Fitting a helical minibinder to a phospholipid transfer protein

This site mixes exposed hydrophobic side chains and prolines with charged groups, so a binder has to cover greasy surface without leaving nearby charges stranded. The target is the phosphatidylglycerol/phosphatidylinositol transfer protein from Penicillium, and the binder has 75 residues in three helices. Every structure and binding outcome here comes from computation, and nothing has been measured.

Target sequence: MKFSKFAFPIFLASTLATSTSDFEWKSCGLDSDIFHPLEVEMSPDSPKSGEPVNINFKGTLSKPIEDGSSALVTVHMNFIKIYQKEVDICGDFLDGTGISCPIPPGDLSITKTYMRGFPDFPPMIITTHVKAYTADEADIACLVLMLDKPARFDLK

Starting binder: DPLYDEFMAELRAEIRRMAREDPDDARRQMELVEQQLELAEREAEERGDEEARKQVRFYRDLLELFRDEMARAAQ

Backbone model:
């Protein structure tokens, strides 16, 4: 929880604007999904323009992830949809991670590095929705990633 | 800024696809951009700082992309 008020359960605390740049994630998936996420983490927390960004996905798999698995990735900037593409998990996503399909069941940790980072955007909320599934259309995961980039004075 | 320009070129390609394949959805997104631009312009009048001006520029650029590609798809 990013913000706590004295009155009420910490888990109901507002997520509004208590930090300068903030990354949050949620699962939108079911217990029957193949991937059970435990943590998604972005590093660094407040990347500068062009600074490489790492995203680490941790969790468990109940079944292997096989070739032909894909994810529909949808990106909104301040709730405006600006990107939607189906991505090959075993190909493009895993390329450079040192992991290859089939990914065996059990504990999983994948780090994806984005060397170009973000351009110098104004303050905005960037939301990434990821819906992943097998070639047979079985559910792998459903994730929502949120980056809140508030205004800063350090852009000189 | 070359990184900004590269990103905006990628956005143009995606907006072009959207305008061609689902023009009603593209129009809804464009209307949201218009709303965000109006809010950004009011804020820039009040604050006048560099962040507010950058926000106006971003939404103006984005709205131009939507208008251009929607017009192209209508031909």
């Amino acid at each position: 929880m990013k913000f706590s008020k004295f009155a009420f359960p910490i888990f109901l605390a507002s997520t509004l604007a208590t930090s300068t740049s903030d990354f949050e994630w949620k699962s939108c998936g079911l217990d029957s999904d193949i991937f059970h996420p435990l943590e998604v983490e972005m590093s660094p927390d407040s990347p500068k323009s062009g600074e490489p960004v790492n995203i680490n996905f941790k969790g468990t798999l109940s079944k292997p992830i096989e070739d032909g698995s894909s994810a529909l990735v949808t990106v909104h900037m301040n709730f405006i949809k600006i990107y939607q593409k189906e991505v090959d998990i075993c190909g493009d996503f895993l390329d450079g991670t040192g992991i290859s399909c089939p990914i065996p069941p059990g504990d999983l940790s994948i780090t994806k590095t984005y060397m170009r980072g973000f351009p110098d955007f104004p303050p905005m909320i960037i939301t990434t929705h990821v819906k992943a599934y097998t070639a047979d259309e079985a559910d792998i995961a459903c994730l929502v990633l949120m980056l809140d980039k508030p205004a800063r004075f350090d852009l000189k | 800024d070359p990184l900004y320009d590269e990103f905006m070129a990628e956005l143009r390609a995606e907006i072009r696809r959207m305008a061609r394949e689902d023009p009603d959805d593209a129009r809804r997104q464009m209307e949201l951009v218009e709303q965000q631009l109006e809010l950004a312009e009011r804020e820039a009048e009040e604050r006048g700082d560099e962040e507010a001006r950058k926000q106006v520029r971003f939404y103006r650029d984005l709205l131009e992309l939507f208008r251009d590609e929607m017009a192209r798809a209508a031909q």

Each mutant is compared with the parent, meaning the best design so far. Residues belong to the binder unless I attribute them to the target.

1. The first mutant combines L3V and L32Y. Leu3 in helix 1 rests on target Pro119, while Leu32 in helix 2 grazes target Phe79 and Ile80. Predicted binding is far weaker than the parent's. Val3 reaches target Gly50 and Pro119, and Tyr32 meets target Ile80. These added contacts do not explain the loss.

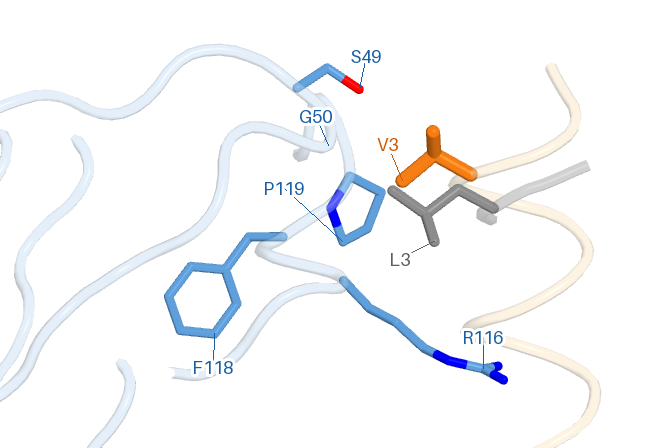
L3V beside target Gly50, Arg116 and Pro119, with the old side chain gray, the new one orange and target residues blue. Each close-up shows one of several predicted models, with close polar atoms joined by dashes; the discussion ignores those that don't recur across predictions.

2. Next come D1E, E6K and V33A. Asp1 brushes target Asp120, Glu6 forms a salt bridge with target Arg116, and Val33 lies against target Ile80. Of parent and mutant, the better predicted binder is the parent, by far. The mutant cannot be placed reliably. Plausibly, Lys6 turns attraction into repulsion while Ala33 covers less hydrophobic surface.

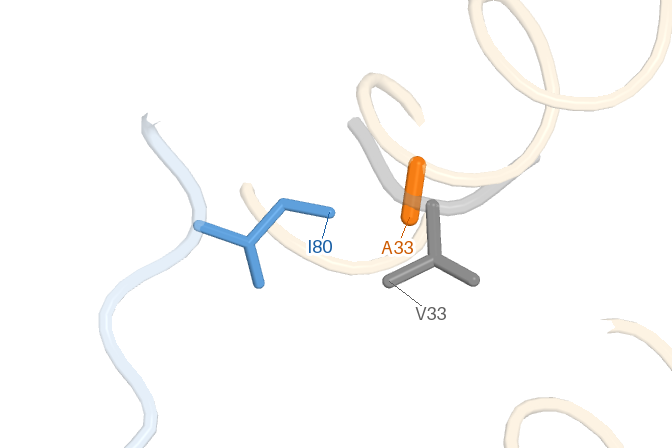
V33A near target Ile80, overlaid on the parent's pose.

3. E10D and E51D each shorten an acid. Glu10 has no lasting target contact, and Glu51 in helix 3 only skims target Pro122, Pro123 and Arg152. The pair improves predicted affinity, so this mutant becomes the parent. Asp10 forms a salt bridge with target Arg116. Asp51 sits against target Pro123 and engages target Arg152 through both a salt bridge and a backbone hydrogen bond. Shorter, less flexible acids may hold their charges in better positions, though either could be responsible.

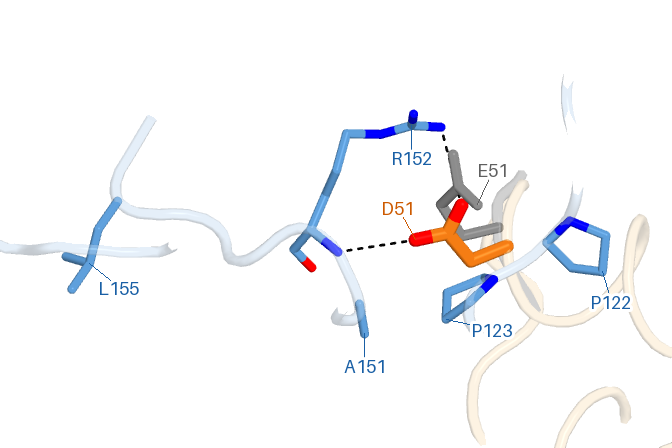
E51D with target Pro122, Pro123 and Arg152.

4. This mutant carries L3I and E14M. Leu3 now touches target Arg116 and Pro119, while Glu14 leans on target Tyr83 and hydrogen-bonds to the backbone of target Gln84. Modelled binding is weaker than the parent's. Ile3 trades target Arg116 for Gly50. Met14 keeps target Tyr83 and adds target Phe8 but loses the hydrogen bond. A β-branched side chain may fit position 3 poorly, although it is not tested alone.

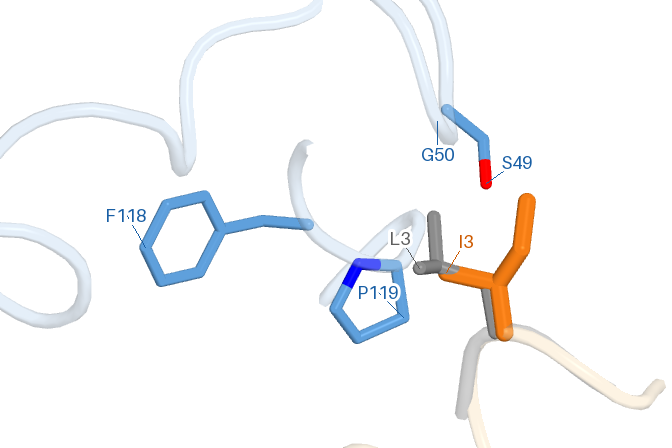
L3I near target Ser49, Gly50 and Pro119, with the parent overlaid on the mutant's pose.

5. Here the replacements are D51E and F58M. Asp51 holds target Pro123 and Arg152, and Phe58 nestles among target Met77, Pro122 and Met124. The prediction favors the parent by a wide margin, and the mutant has no trustworthy pose. Since the starting design binds in the model with Glu51, I suspect Met58, which lacks a flat ring to lay over this hydrophobic patch.

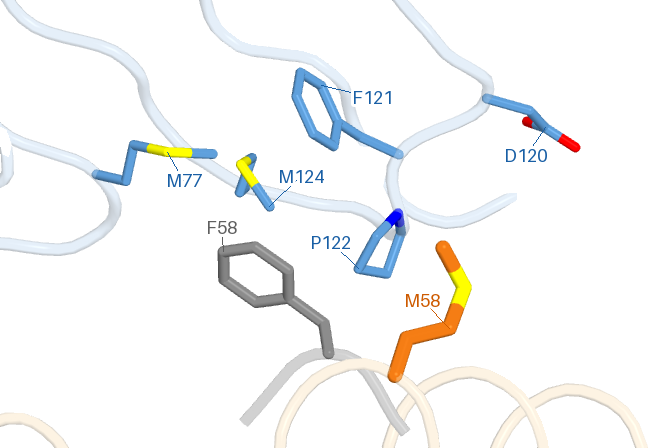
F58M among target Met77, Pro122 and Met124, overlaid on the parent's pose.

6. D10E and D51E come with A71R. The aspartates pair with target Arg116 and Arg152 respectively, while Ala71 has no regular target partner. The combination weakens predicted affinity. Glu10 keeps its salt bridge and Arg71 stays out of the interface, but Glu51 gives up its hold on target Arg152. That points to position 51 as the place where length matters more.

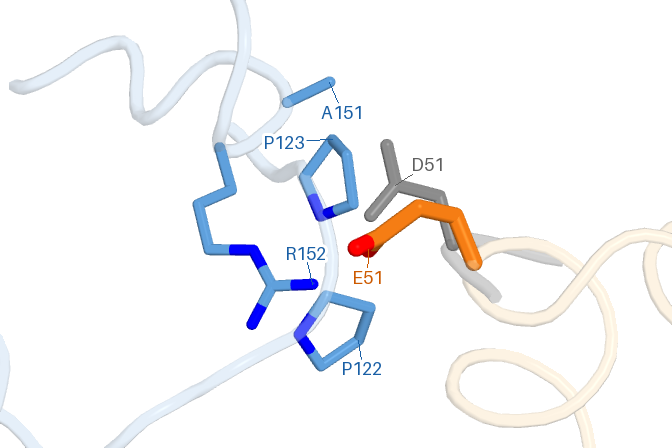
D51E beside target Pro122, Pro123 and Arg152.

7. F7L is paired with D10T. Phe7 spans target Met77, Pro119 and Phe121, and Asp10 bridges to target Arg116. Computed binding is much weaker than the parent's. Leu7 retains only target Pro119, and Thr10 finds no steady partner. Losing hydrophobic coverage and a charge pair together probably accounts for the drop.

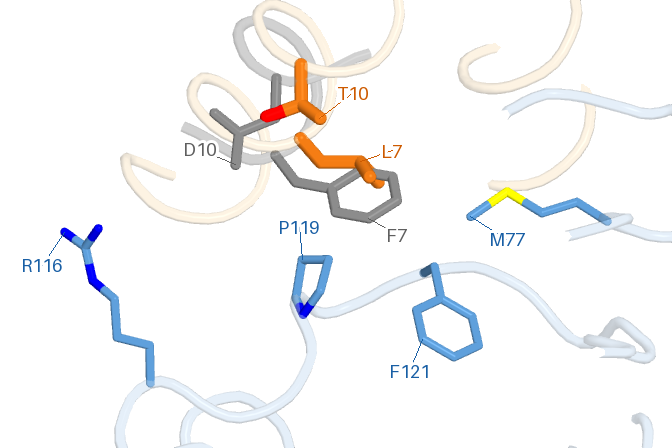
F7L and D10T with target Met77, Arg116, Pro119 and Phe121.

8. F7L returns with E6Q and L11F. Alongside Phe7's hydrophobic contacts, Glu6 pairs with target Arg116 and Leu11 touches target Ile82. Of the two designs, the parent is expected to bind far better. Gln6 still touches target Arg116 but has no charge to offer. Leu7 keeps target Pro119 and Phe121, while Phe11 takes over target Met77 and retains Ile82. Moving the ring along the helix apparently cannot make up for the changes at 6 and 7.

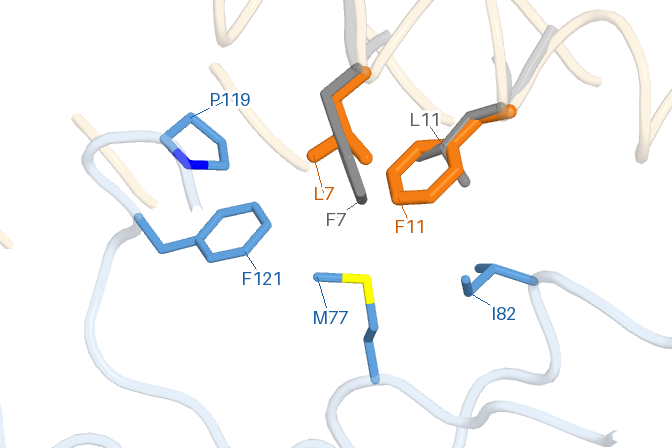
F7L and L11F with target Met77, Ile82, Pro119 and Phe121.

9. Now consider D1E, L3R and F66Y. Asp1 lightly contacts target Asp120, Leu3 lies on target Arg116 and Pro119, and Phe66 grazes target Lys81. Together they lower predicted affinity. Glu1 brushes target Ser49, Arg3 touches target Gly50 and Pro119, and Tyr66 gains a hydrogen bond to the backbone of target Lys81. A positive charge so near target Arg116 may cost more than that bond returns.

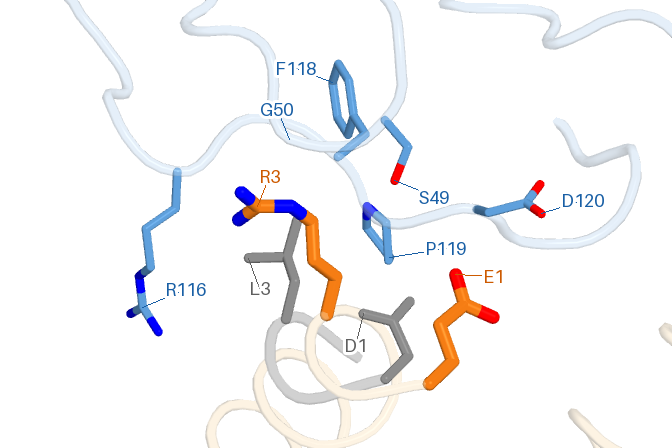
L3R and D1E near target Ser49, Gly50, Arg116, Pro119 and Asp120.

10. L3F, E6A and F7K all alter helix 1, where Leu3 and Glu6 meet target Arg116 and Phe7 covers target Met77, Pro119 and Phe121. The mutant's predicted binding is weaker than the parent's. Phe3 lies against target Ser49, Gly50 and Pro119, Ala6 loses the salt bridge, and Lys7 keeps target Pro119 and Phe121 but misses Met77. Helix 3 also loses contacts with target Met77 and Pro123, suggesting that the disturbance spreads across the interface.

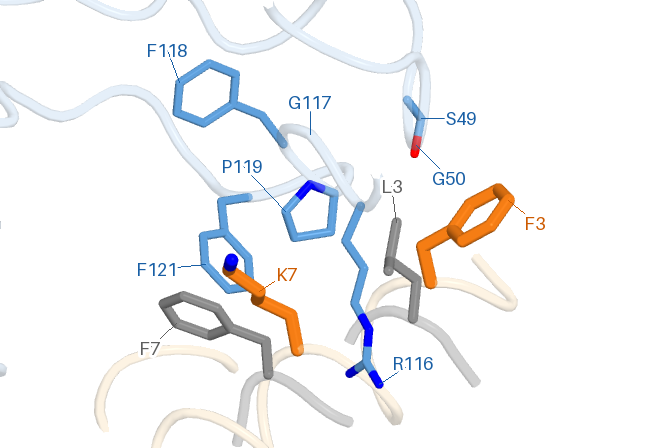
L3F and F7K near target Ser49, Gly50, Pro119 and Phe121.

11. This mutant has L3P and E14V. Leu3 contacts target Arg116 and Pro119, and Glu14 contacts target Tyr83 and the backbone of Gln84. The parent is the better modelled binder by a long way. Pro3 touches target Gly50 and Pro119, while Val14 keeps only target Tyr83. Like the other replacements at position 3, proline misses target Arg116, though that hardly explains so large a fall.

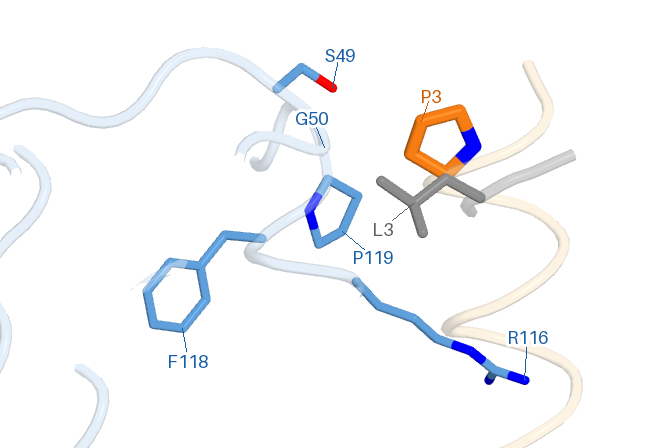
L3P beside target Gly50, Arg116 and Pro119.

12. A13Q, E14P and M18L lie further along helix 1. Ala13 makes no consistent target contact, Glu14 meets target Tyr83 and Gln84, and Met18 skims target Lys81. The set raises predicted affinity and is carried into the new parent. Gln13 stays clear of the target, Pro14 rests on target Tyr83, and Leu18 settles against target Lys81 and Ile82. Tyr4 gains target Phe121 and Phe66 gains target Ile80, while Leu3, Leu11 and Phe58 each give up some contact. Proline usually strains a helix, but here it may help reseat it, or Leu18 may supply the gain. The hydrogen bond from Glu14 appears dispensable.

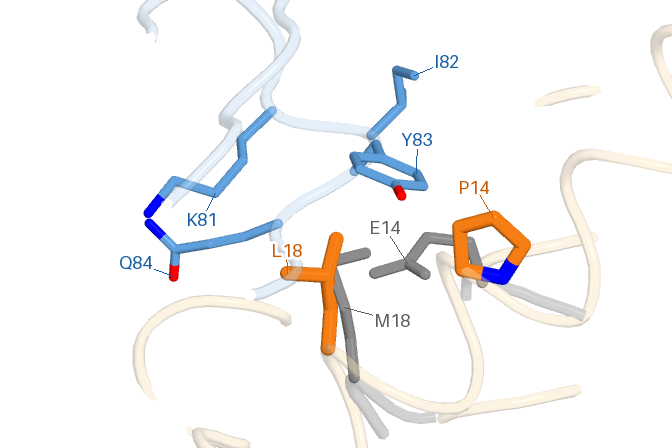
M18L and E14P along target Lys81, Ile82, Tyr83 and Gln84.

13. D25L and Q29L change helix 2. Asp25 forms a salt bridge with target Lys81, and Gln29 lies against that lysine and hydrogen-bonds to its backbone. Binding is predicted to be far weaker than the parent's, and no dependable pose emerges. Leucine can make neither polar interaction, which likely leaves a charge and a backbone group unsatisfied.

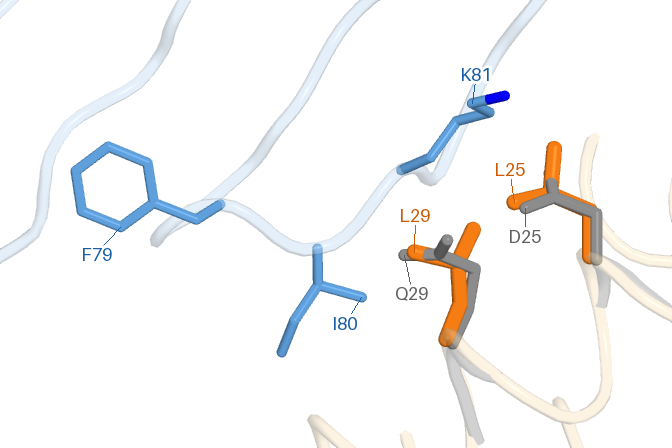
Q29L and D25L near target Phe79, Ile80 and Lys81, overlaid on the parent's pose.

14. The replacements here are D1N, E6D and L11D. Asp1 skims target Ser49, Pro119 and Asp120, Glu6 rests on and pairs with target Arg116, and Leu11 lightly touches target Met77 and Ile82. The parent is much the better predicted binder. Asp6 preserves the salt bridge, but Asn1 and Asp11 lose touch with the target. Phe7 leaves target Met77, and Leu62 leaves target Ile80 and Ile82. A charge at position 11 probably disrupts this hydrophobic cluster.

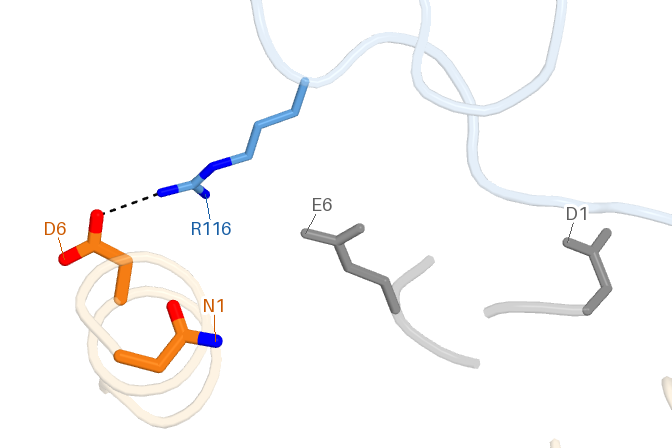
E6D and D1N with target Arg116, the parent overlaid on the mutant's pose.

15. R17E joins Q29N and Y59F. Arg17 lies against target Lys85 despite their like charges, and Gln29 bonds to the backbone of target Lys81. Tyr59 hydrogen-bonds to target Asn78 and touches target Ile80. Predicted affinity is about unchanged, so the parent stays. Glu17 forms a salt bridge with target Lys85, and Asn29 keeps the backbone bond while adding target Ile80. Phe59 touches both of tyrosine's partners without the hydrogen bond, and Leu62 loses the target isoleucines. Gains and losses may cancel.

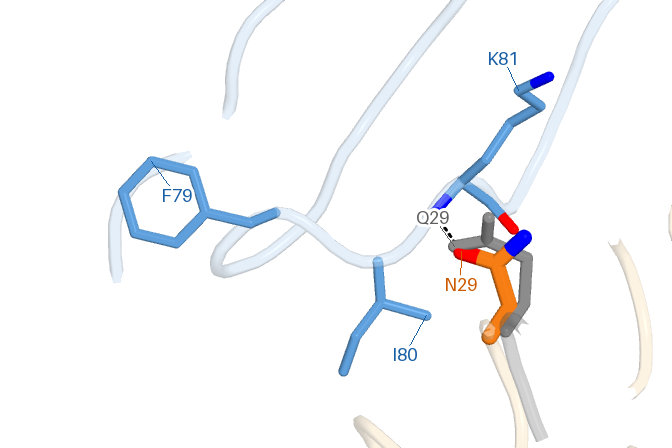
Q29N beside target Phe79, Ile80 and Lys81.

16. Q29N appears with L39R and Q55G. Gln29 holds target Lys81, Leu39 has no stable target contact, and Gln55 rests on target Pro122 while hydrogen-bonding to the backbone of target Pro123. Modelled binding is on par with the parent's, and the parent is kept. Asn29 again preserves the backbone bond, and Arg39 stays off the target. Gly55 only grazes target Pro122, but Phe58 regains that proline and Lys54 rests against target Asp120, perhaps compensating.

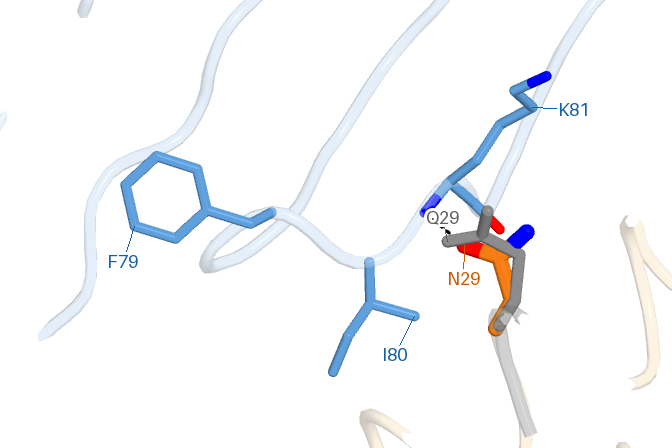
Q29N with target Phe79, Ile80 and Lys81.

The best design overall is mutant 12, which carries E10D, A13Q, E14P, M18L and E51D. It is predicted to bind better than the starting design, with a confidently modelled interface.

Final binder: DPLYDEFMADLRQPIRRLAREDPDDARRQMELVEQQLELAEREAEERGDEDARKQVRFYRDLLELFRDEMARAAQ

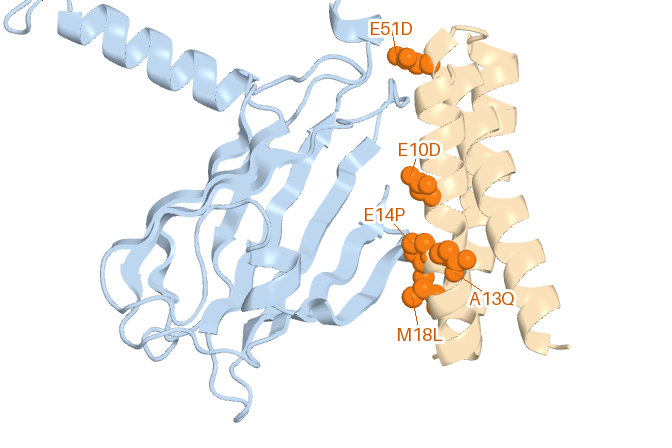
The final complex, with the target pale blue, the binder pale orange and side chains that differ from the start as orange spheres.

So what does this target want? Every mutant has several replacements, so individual assignments remain inferences. The predictions favor aromatic rings at binder positions 7 and 58, flanking target Met77 and covering the surface from Pro119 to Met124, with leucine at 3. They also favor hydrophobic side chains at 11, 18, 33, 62 and 66 around target Ile80 and Ile82, and accept proline at 14 against target Tyr83.

Around that core, the favored pattern is acids at 6 and 10 for target Arg116, and an acid at 25 plus an amide at 29, glutamine or asparagine, for target Lys81. Aspartate is preferred at 51, although in the final model it keeps only target Pro123, without the salt bridge. Positions 17, 39, 55 and 59 look more forgiving. The predictions argue against removing either core ring, putting positive charge near target Arg116, placing an acid at 11, or giving target Lys81 hydrophobic neighbors in place of its polar partners.